# Mutating a minibinder against MtDH

The target was the putative NADP-dependent mannitol dehydrogenase (MtDH) from Agaricomycetes incertae sedis.

Target sequence: MALTTEAPLIGVAAALKAASDPSFIPKATLFDEFSLPDRVAIVTGANRGLGLEMALALCEAGATVYALDLPPSPGEEFLATAEYAKKLGSSLKYVSVDVTDQQSVWDKIATIGDTEKRVDVCVAAAGVLGISDCLSYKADDFQRIMNVNVNGVLYSAQAAGQQMTKYVVTSQIE

Starting binder sequence: GSFEIFSFDVRVDEDDEGESIALILRQIIAAAKRRGYRNVIIAVQEIGPGIFRLTILARRDDDDS

Here is the predicted structure of the unmutated complex.
Amino acid sequence: MALTTEAPLIGVAAALKAASDPSFIPKATLFDEFSLPDRVAIVTGANRGLGLEMALALCEAGATVYALDLPPSPGEEFLATAEYAKKLGSSLKYVSVDVTDQQSVWDKIATIGDTEKRVDVCVAAAGVLGISDCLSYKADDFQRIMNVNVNGVLYSAQAAGQQMTKYVVTSQIE
Amino acid sequence: GSFEIFSFDVRVDEDDEGESIALILRQIIAAAKRRGYRNVIIAVQEIGPGIFRLTILARRDDDDS
């Protein structure tokens, strides 16, 4: 019995309720599960390519999305995507940062958290891929790849996690 | 709440420009919402041509104060 009996019915349970109660109004719920209204997302490596595709997908779900990438200004694909997101009623914003610079990543993501008062999703997709013969792989090239692909992921996850634990979204009592 | 960790690999067409991974991302987030997770951190790492490792850290909102 509990007050949660007012929770929405979904699936076959809703169909059976509708069959027995003419006043029950069916509602499609699948898209609600994919929806992220009022959520804040961070995507690293999002100026182009895979990261940009993931950032757009979050915008299409209704999130405010911050795209973090190395270039000081975004490229043409990003700008077109941000305009598209705006037409959808969403927001795609660009923040220039080097994910290998831990303090910079922490500072930039903290500013996002301070501005939005929440961080809900972080996608750490900044990366460089080098495919080479492992017997001739130069140490400097390997270290650069590991710094971006391993350290950069850690720094981004740390920063997002710090904001996630800092901002608890709860109603205050009146 | 503590973060729970999940990981799996996916294979997509080598000429996929990210569309399949973006769809999988939305599915991961939807699944996390259904299970009551408040926050999700997803690391996306290409570990070979068309092969991606997804590492998910998910945190429940079980603070009630």

All structures and effects on binding were computed, and none has been tested by experiment.

## 1. L25F and R34K

The first candidate carried L25F and R34K, both in the binder's helix, and its predicted affinity was about that of the starting design. L25 lay against the target's hydrophobic M54, L58 and V123, and phenylalanine kept those neighbors while also reaching A57. R34 had formed a salt bridge with target E33, which lysine did not maintain despite its similar charge. A gain may have offset a loss, or both changes may have mattered little. The starting design remained the incumbent.

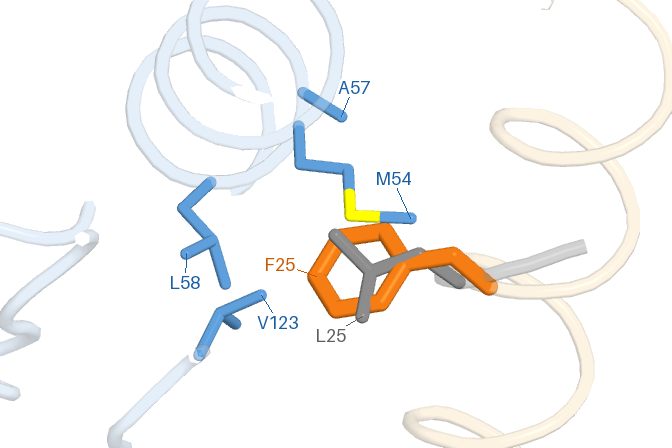
Binder mutation L25F, with the old side chain in gray, the new one in orange, and target M54, A57, L58 and V123 in blue. Only one of the repeated predictions is pictured each time, with dashes for its possible hydrogen bonds; only those that persist from model to model count as bonds in the text.

## 2. N39Y and Q45T

Predicted affinity was lower with N39Y and Q45T in the binder's second strand, and the pair was dropped. N39 had hydrogen-bonded to the backbone of target V119 while resting against M164. Tyrosine preserved the packing but lost the bond. Position 45 only grazed target N149 with either side chain, so the missing bond was the likelier cause, although this candidate did not separate the mutations.

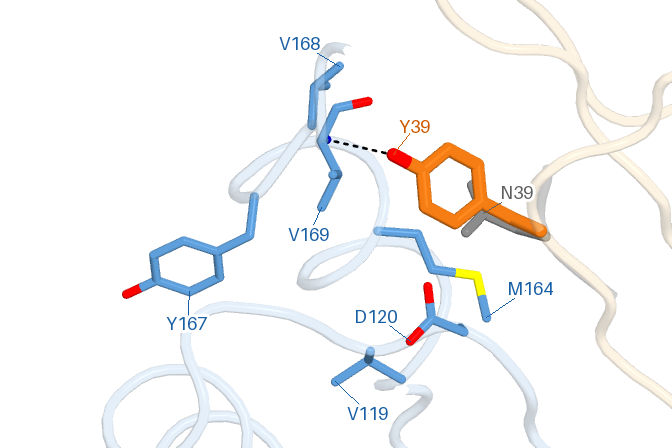
N39Y among target V119, D120, M164, Y167, V168 and V169.

## 3. R59I

R59I, in the third strand, gave a much lower predicted affinity and was rejected. Arginine had lain against target T165, whereas the shorter, branched isoleucine only brushed M164. Other contacts went too, including that between binder F3 and target M164. The position seemed to need the reach or polarity of arginine, and the disturbance appeared to spread beyond it.

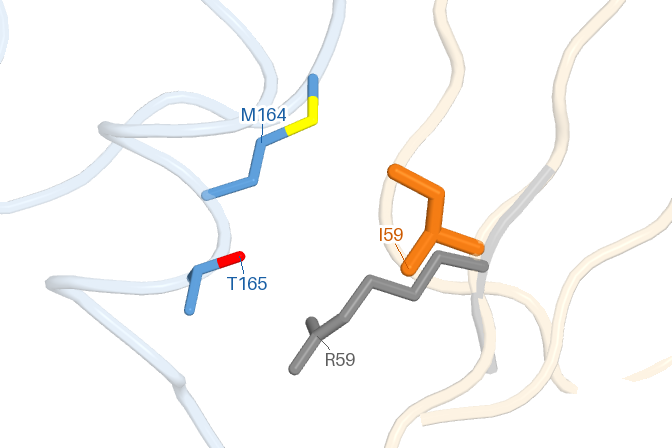
R59I beside target M164 and T165.

## 4. E19S and I21Y

Together, the helix mutations E19S and I21Y left predicted affinity essentially unchanged, and the incumbent stayed. Serine removed a negative charge close to target E53, and tyrosine extended the packing at position 21 from target L50 to M54 as well. Both looked helpful, but binder L25 lost target V123 and binder R26 lost A57, while other contacts formed. The packing may simply have been redistributed.

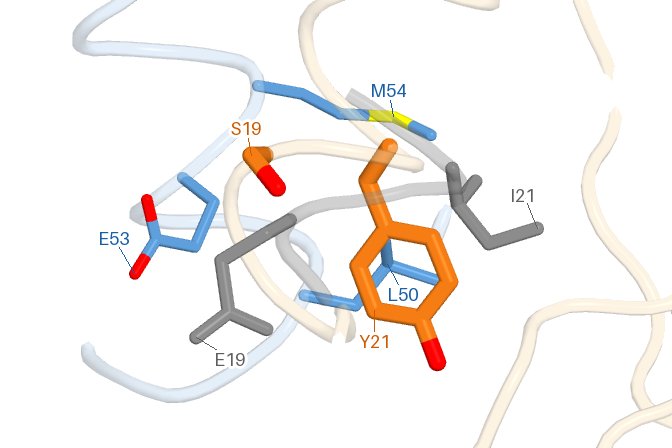
I21Y and E19S with target L50, E53 and M54.

## 5. N39M

With N39M alone, predicted affinity was much lower, and the candidate was discarded. Methionine still touched target M164, but its side chain had no donor for the hydrogen bond to the V119 backbone. Binder R34 and R38 also lost contacts. The result suggested that hydrophobic bulk could not stand in for the small polar amide at this point in the strand.

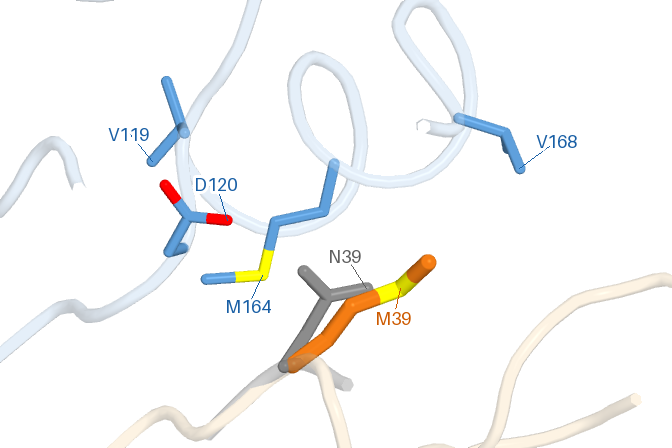
N39M near target V119, D120, M164 and V168.

## 6. G18D and E19Q

G18D and E19Q, early in the helix, made no appreciable difference to predicted affinity and were not kept. Glycine had scarcely reached the target, while aspartate lay against its G49, L50 and E53. Glutamine replaced the like-charge approach to E53 with a hydrogen bond. The extra contacts brought no benefit, possibly because the pair removed one carboxylate near E53 only to introduce another.

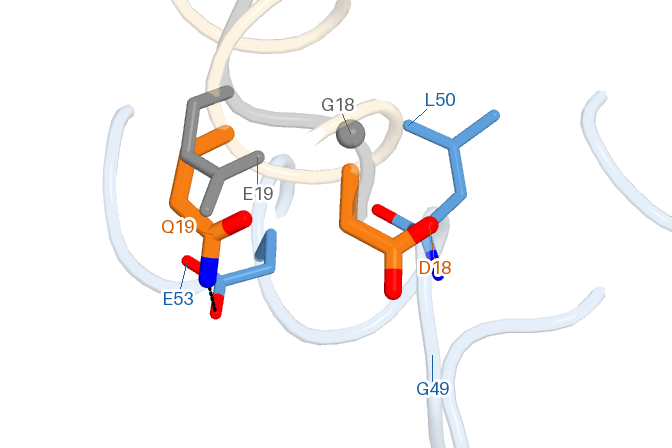
G18D and E19Q facing target G49, L50 and E53.

## 7. S65M

At the binder's C-terminus, S65M left predicted affinity about where it was. Neither serine nor methionine made a lasting contact with the target from this loop, so the added hydrophobic surface presumably had nothing to bury itself against. The incumbent kept its serine.

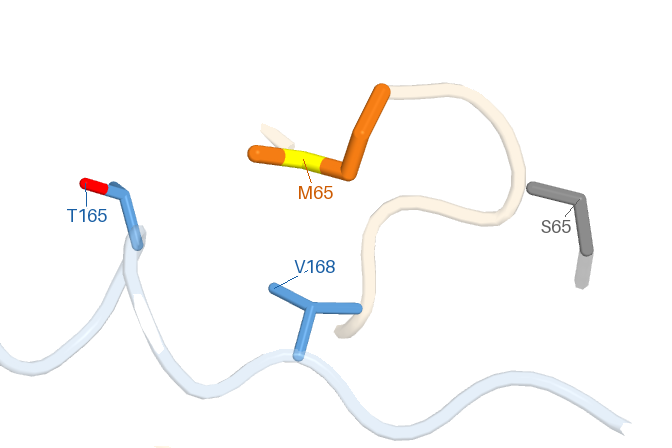
S65M with target T165 and V168, the old binder superimposed on the new pose.

## 8. N39E

The N39E candidate had a lower predicted affinity than the incumbent and was set aside. Glutamate contacted target D120 and M164, but the bond to the V119 backbone was again absent. A carboxylate cannot donate a hydrogen bond as an amide can, and the acidic D120 was probably an unwelcome neighbor. Polarity alone did not appear sufficient here.

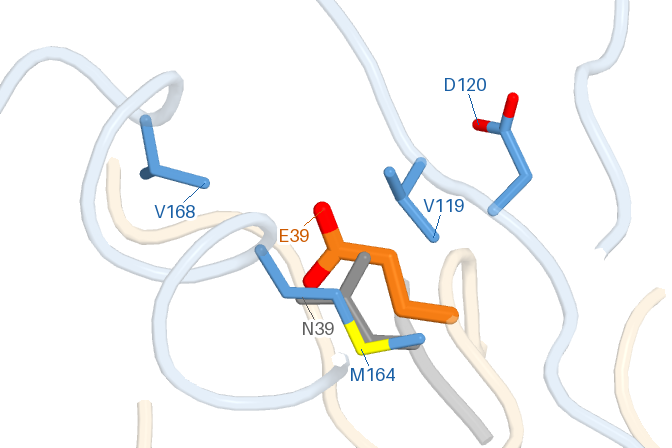
N39E alongside target V119, D120, M164 and V168.

## 9. G18L and R38I

Predicted affinity held level when G18L in the helix was combined with R38I in the second strand, and neither was retained. Leucine settled against target L50 and E53. R38 had bonded to the backbone of target V169 but also sat near the positively charged target R118. Isoleucine shed both interactions and only skimmed D120, so relief of repulsion may have balanced the lost bond.

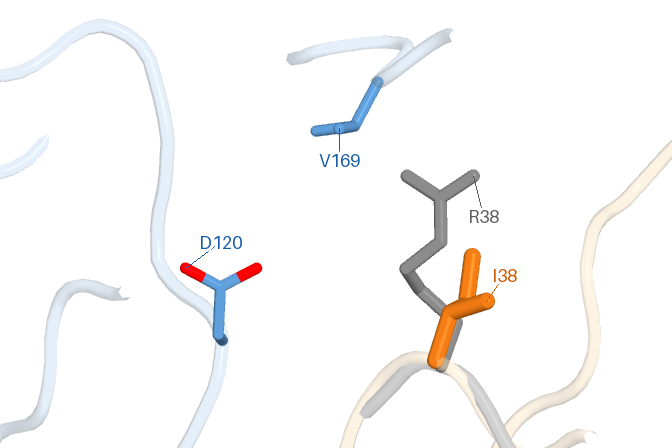
R38I with target D120 and V169.

## 10. A22N and K33N

The helix mutations A22N and K33N gave a predicted affinity similar to that of the incumbent, which stayed in place. A22 had touched target E53 and M54, and asparagine kept only E53. K33 had bonded to the backbone of target D32 and S35, while N33 bonded to that of E33 and S35. This stretch of target backbone seemed able to accept different polar partners.

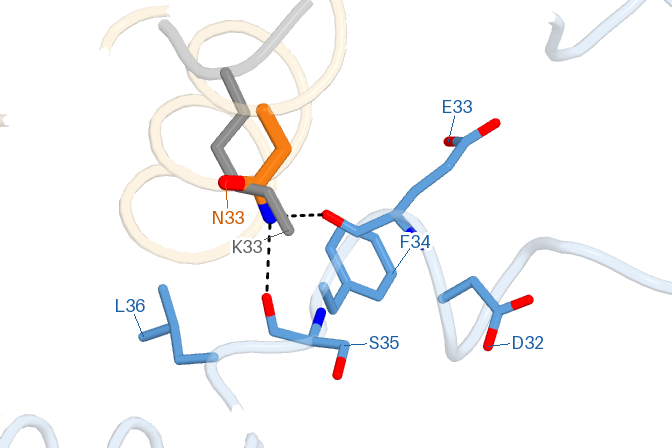
K33N beside the target segment from D32 to L36.

## 11. V44A

Trimming the second strand with V44A lowered predicted affinity, so valine stayed. The main-chain hydrogen bond to target A124 survived, as expected for an interaction that does not use the side chain. Alanine, however, no longer reached target M54 or A125. The strand apparently needed nonpolar packing here in addition to its backbone pairing.

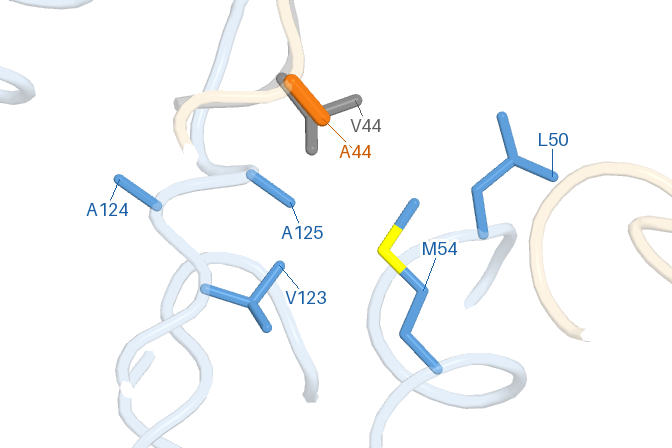
V44A among target L50, M54, V123, A124 and A125.

## 12. R38A

R38A had little effect on predicted affinity and was not adopted. Removing the arginine eliminated both its bond to target V169 and its proximity to target R118, and the alanine backbone bonded to target L3 instead. Together with the R38I candidate, this suggested that the V169 bond was dispensable, and that its disappearance in several poorer candidates was unlikely to explain their decline.

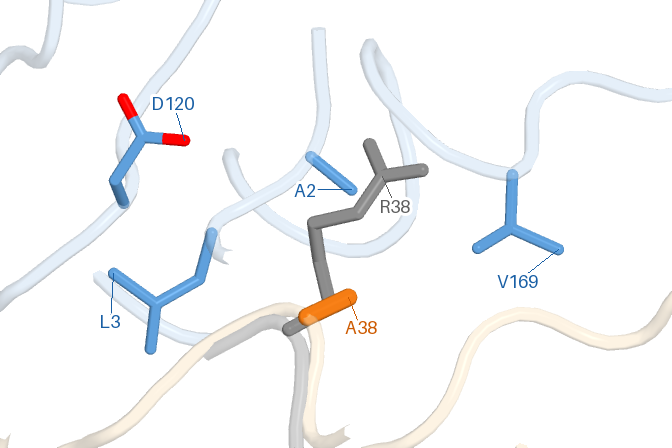
R38A with target A2, L3, D120 and V169.

## 13. L25D and N39M

A much lower predicted affinity ruled out the combination of L25D and N39M. Aspartate kept contact with target M54 but lost L58 and V123, and it brought a charge to a hydrophobic surface where desolvation would be costly. Methionine again lacked the bond to target V119. Because N39M had already caused a large drop alone, the share due to L25D could not be established.

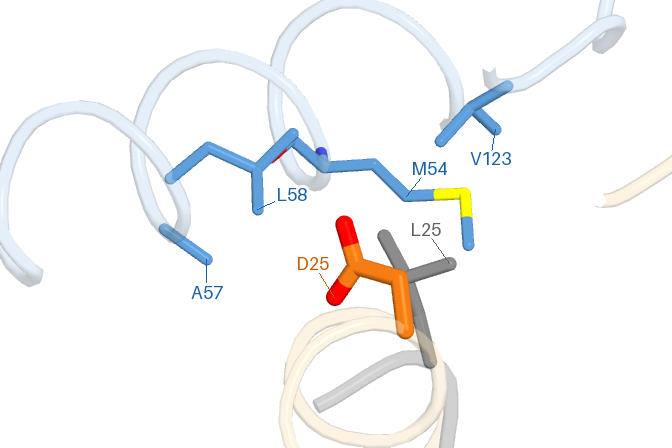
L25D facing target M54, A57, L58 and V123.

## 14. R59D

Predicted affinity was lower with R59D in the third strand, and arginine was retained. The short, acidic side chain lost target T165 and found no stable replacement. Binder N39 also lost its bond to target V119, although it had not been mutated. As with isoleucine, the pattern suggested that arginine both reached the target and helped neighboring contacts stay in place.

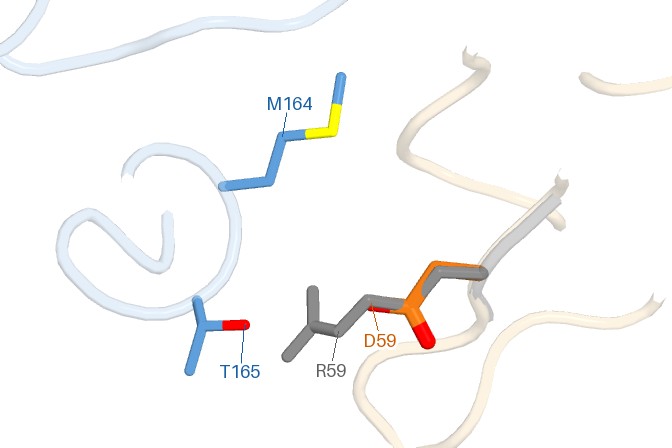
R59D near target M164 and T165.

## 15. L25T and N39Y

Pairing L25T with N39Y produced a lower predicted affinity, leaving the starting design as the incumbent. The smaller, more polar threonine touched target M54 but fell short of L58 and V123. Tyrosine lay against target M164 and V168 without bonding to V119, and the salt bridge from binder R26 to target E60 disappeared. Either mutation could have contributed.

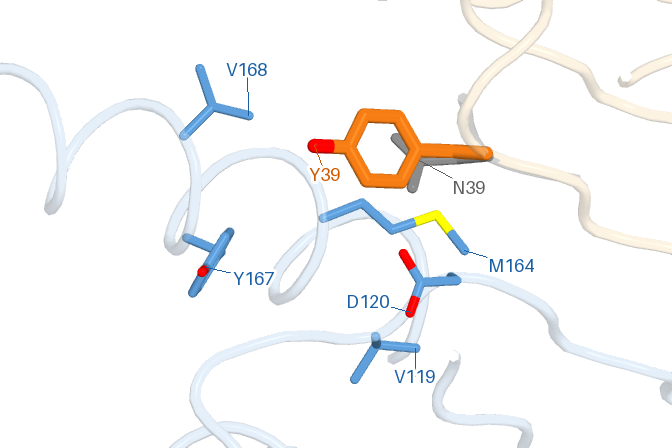
N39Y with target V119, D120, M164, Y167 and V168.

## 16. V40L

V40L, in the second strand, gave a higher predicted affinity, and this candidate became the incumbent. Valine and leucine made the same main-chain hydrogen bonds with target D120 and C122, so the contacts did not explain the gain. The longer side chain might have packed better within the binder and steadied the strand, but that was conjecture.

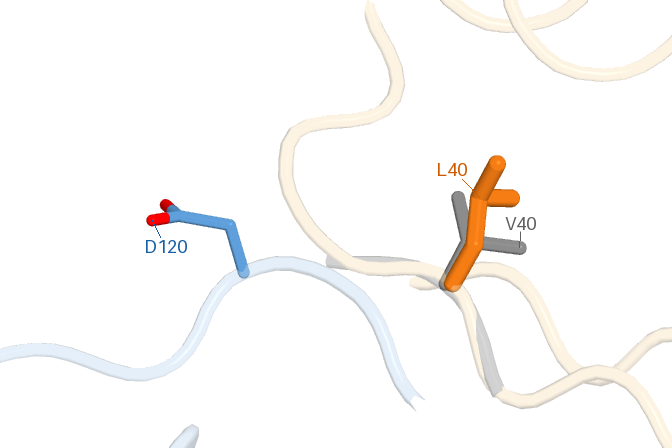
V40L beside target D120.

## 17. L23R and R26L

Adding the helix mutations L23R and R26L to the V40L incumbent raised predicted affinity, and both were carried forward. Position 23 had no persistent target contact before or after. In the incumbent, R26 touched target A57 and formed a salt bridge with E60. Leucine gave up the bridge and lay against both F34 and A57, while binder K33 gained a bond to the backbone of target E33. Covering this nonpolar patch may have been worth more than the ion pair, although an indirect contribution from L23R could not be excluded.

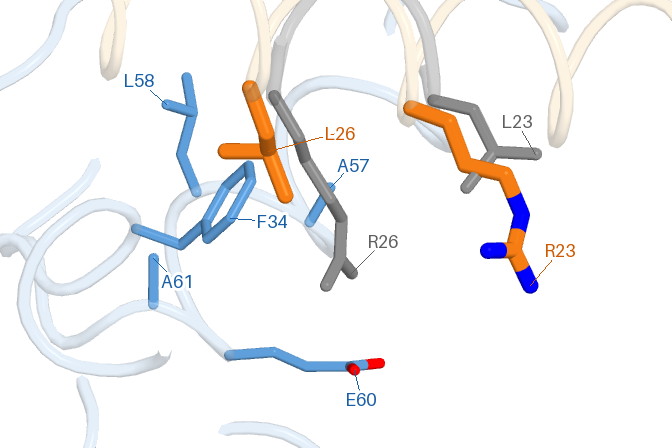
R26L and L23R with target F34, A57, L58, E60 and A61.

## 18. I29F

In the helix of the new incumbent, I29F resulted in lower predicted affinity and was rejected. Isoleucine had fitted against target L36 and V121. Phenylalanine kept both and reached L58 too, but binder K33 lost its bond to the backbone of target E33. The ring may have been too bulky, nudging the helix even as it touched more of the target.

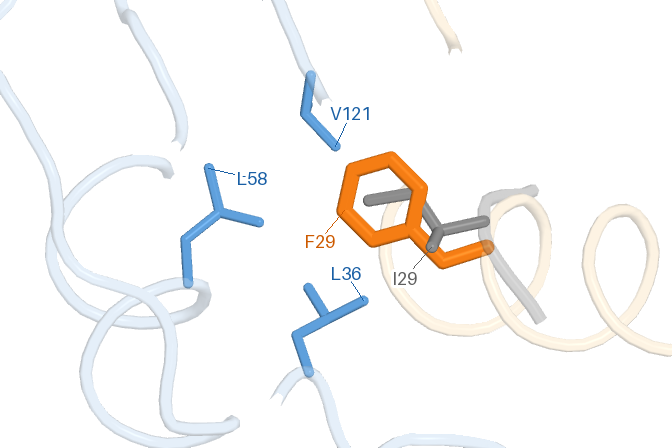
I29F among target L36, L58 and V121.

## 19. I21A

Predicted affinity fell with the helix mutation I21A, so the incumbent stood. Its I21 rested on target M54, whereas alanine made only glancing contact with L50. Much as with V44A, shortening a branched hydrophobic side chain removed packing around M54, which probably accounted for the loss.

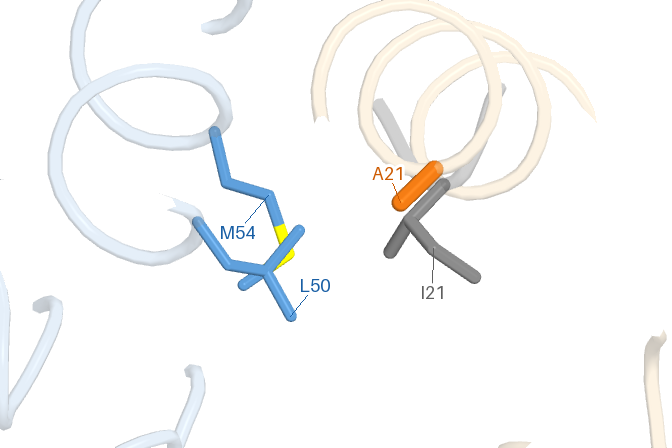
I21A near target L50 and M54.

## The final design and what the target favors

The best design was candidate 17, which carried L23R, R26L and V40L. Its predicted affinity was much higher than that of the starting design, and its interface was modeled with confidence.

Final binder sequence: GSFEIFSFDVRVDEDDEGESIARILLQIIAAAKRRGYRNLIIAVQEIGPGIFRLTILARRDDDDS

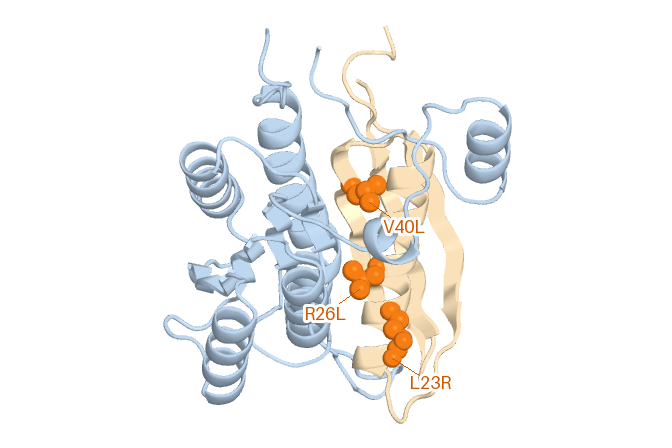
The final complex, with the target in pale blue, the binder in pale orange, and the side chains of L23R, R26L and V40L as orange spheres.

The predictions favored a binder that paired a strand with the target's backbone and laid a hydrophobic helix face alongside it. Binder L40, I42 and V44 supplied main-chain bonds to target D120, C122 and A124, while binder I41, never varied, packed against C122, A157, A160 and M164. Leucine was preferred to valine at position 40, and valine to alanine at 44.

On the helix, the models favored aliphatic side chains at positions 21, 25, 26 and 29, covering target F34, L36, M54, A57, L58, V121 and V123, though L26 was tested only together with R23. Position 25 tolerated phenylalanine in a paired change, and position 33 engaged the target's backbone with either lysine or asparagine.

The clearest polar preferences were for binder N39, whose amide bonded to target V119, and the long R59, which reached T165. Every candidate that replaced either had lower predicted affinity. The predictions also argued against alanine at 21 and phenylalanine at 29, and showed no advantage for the changes tried at 18, 19, 38 or 65.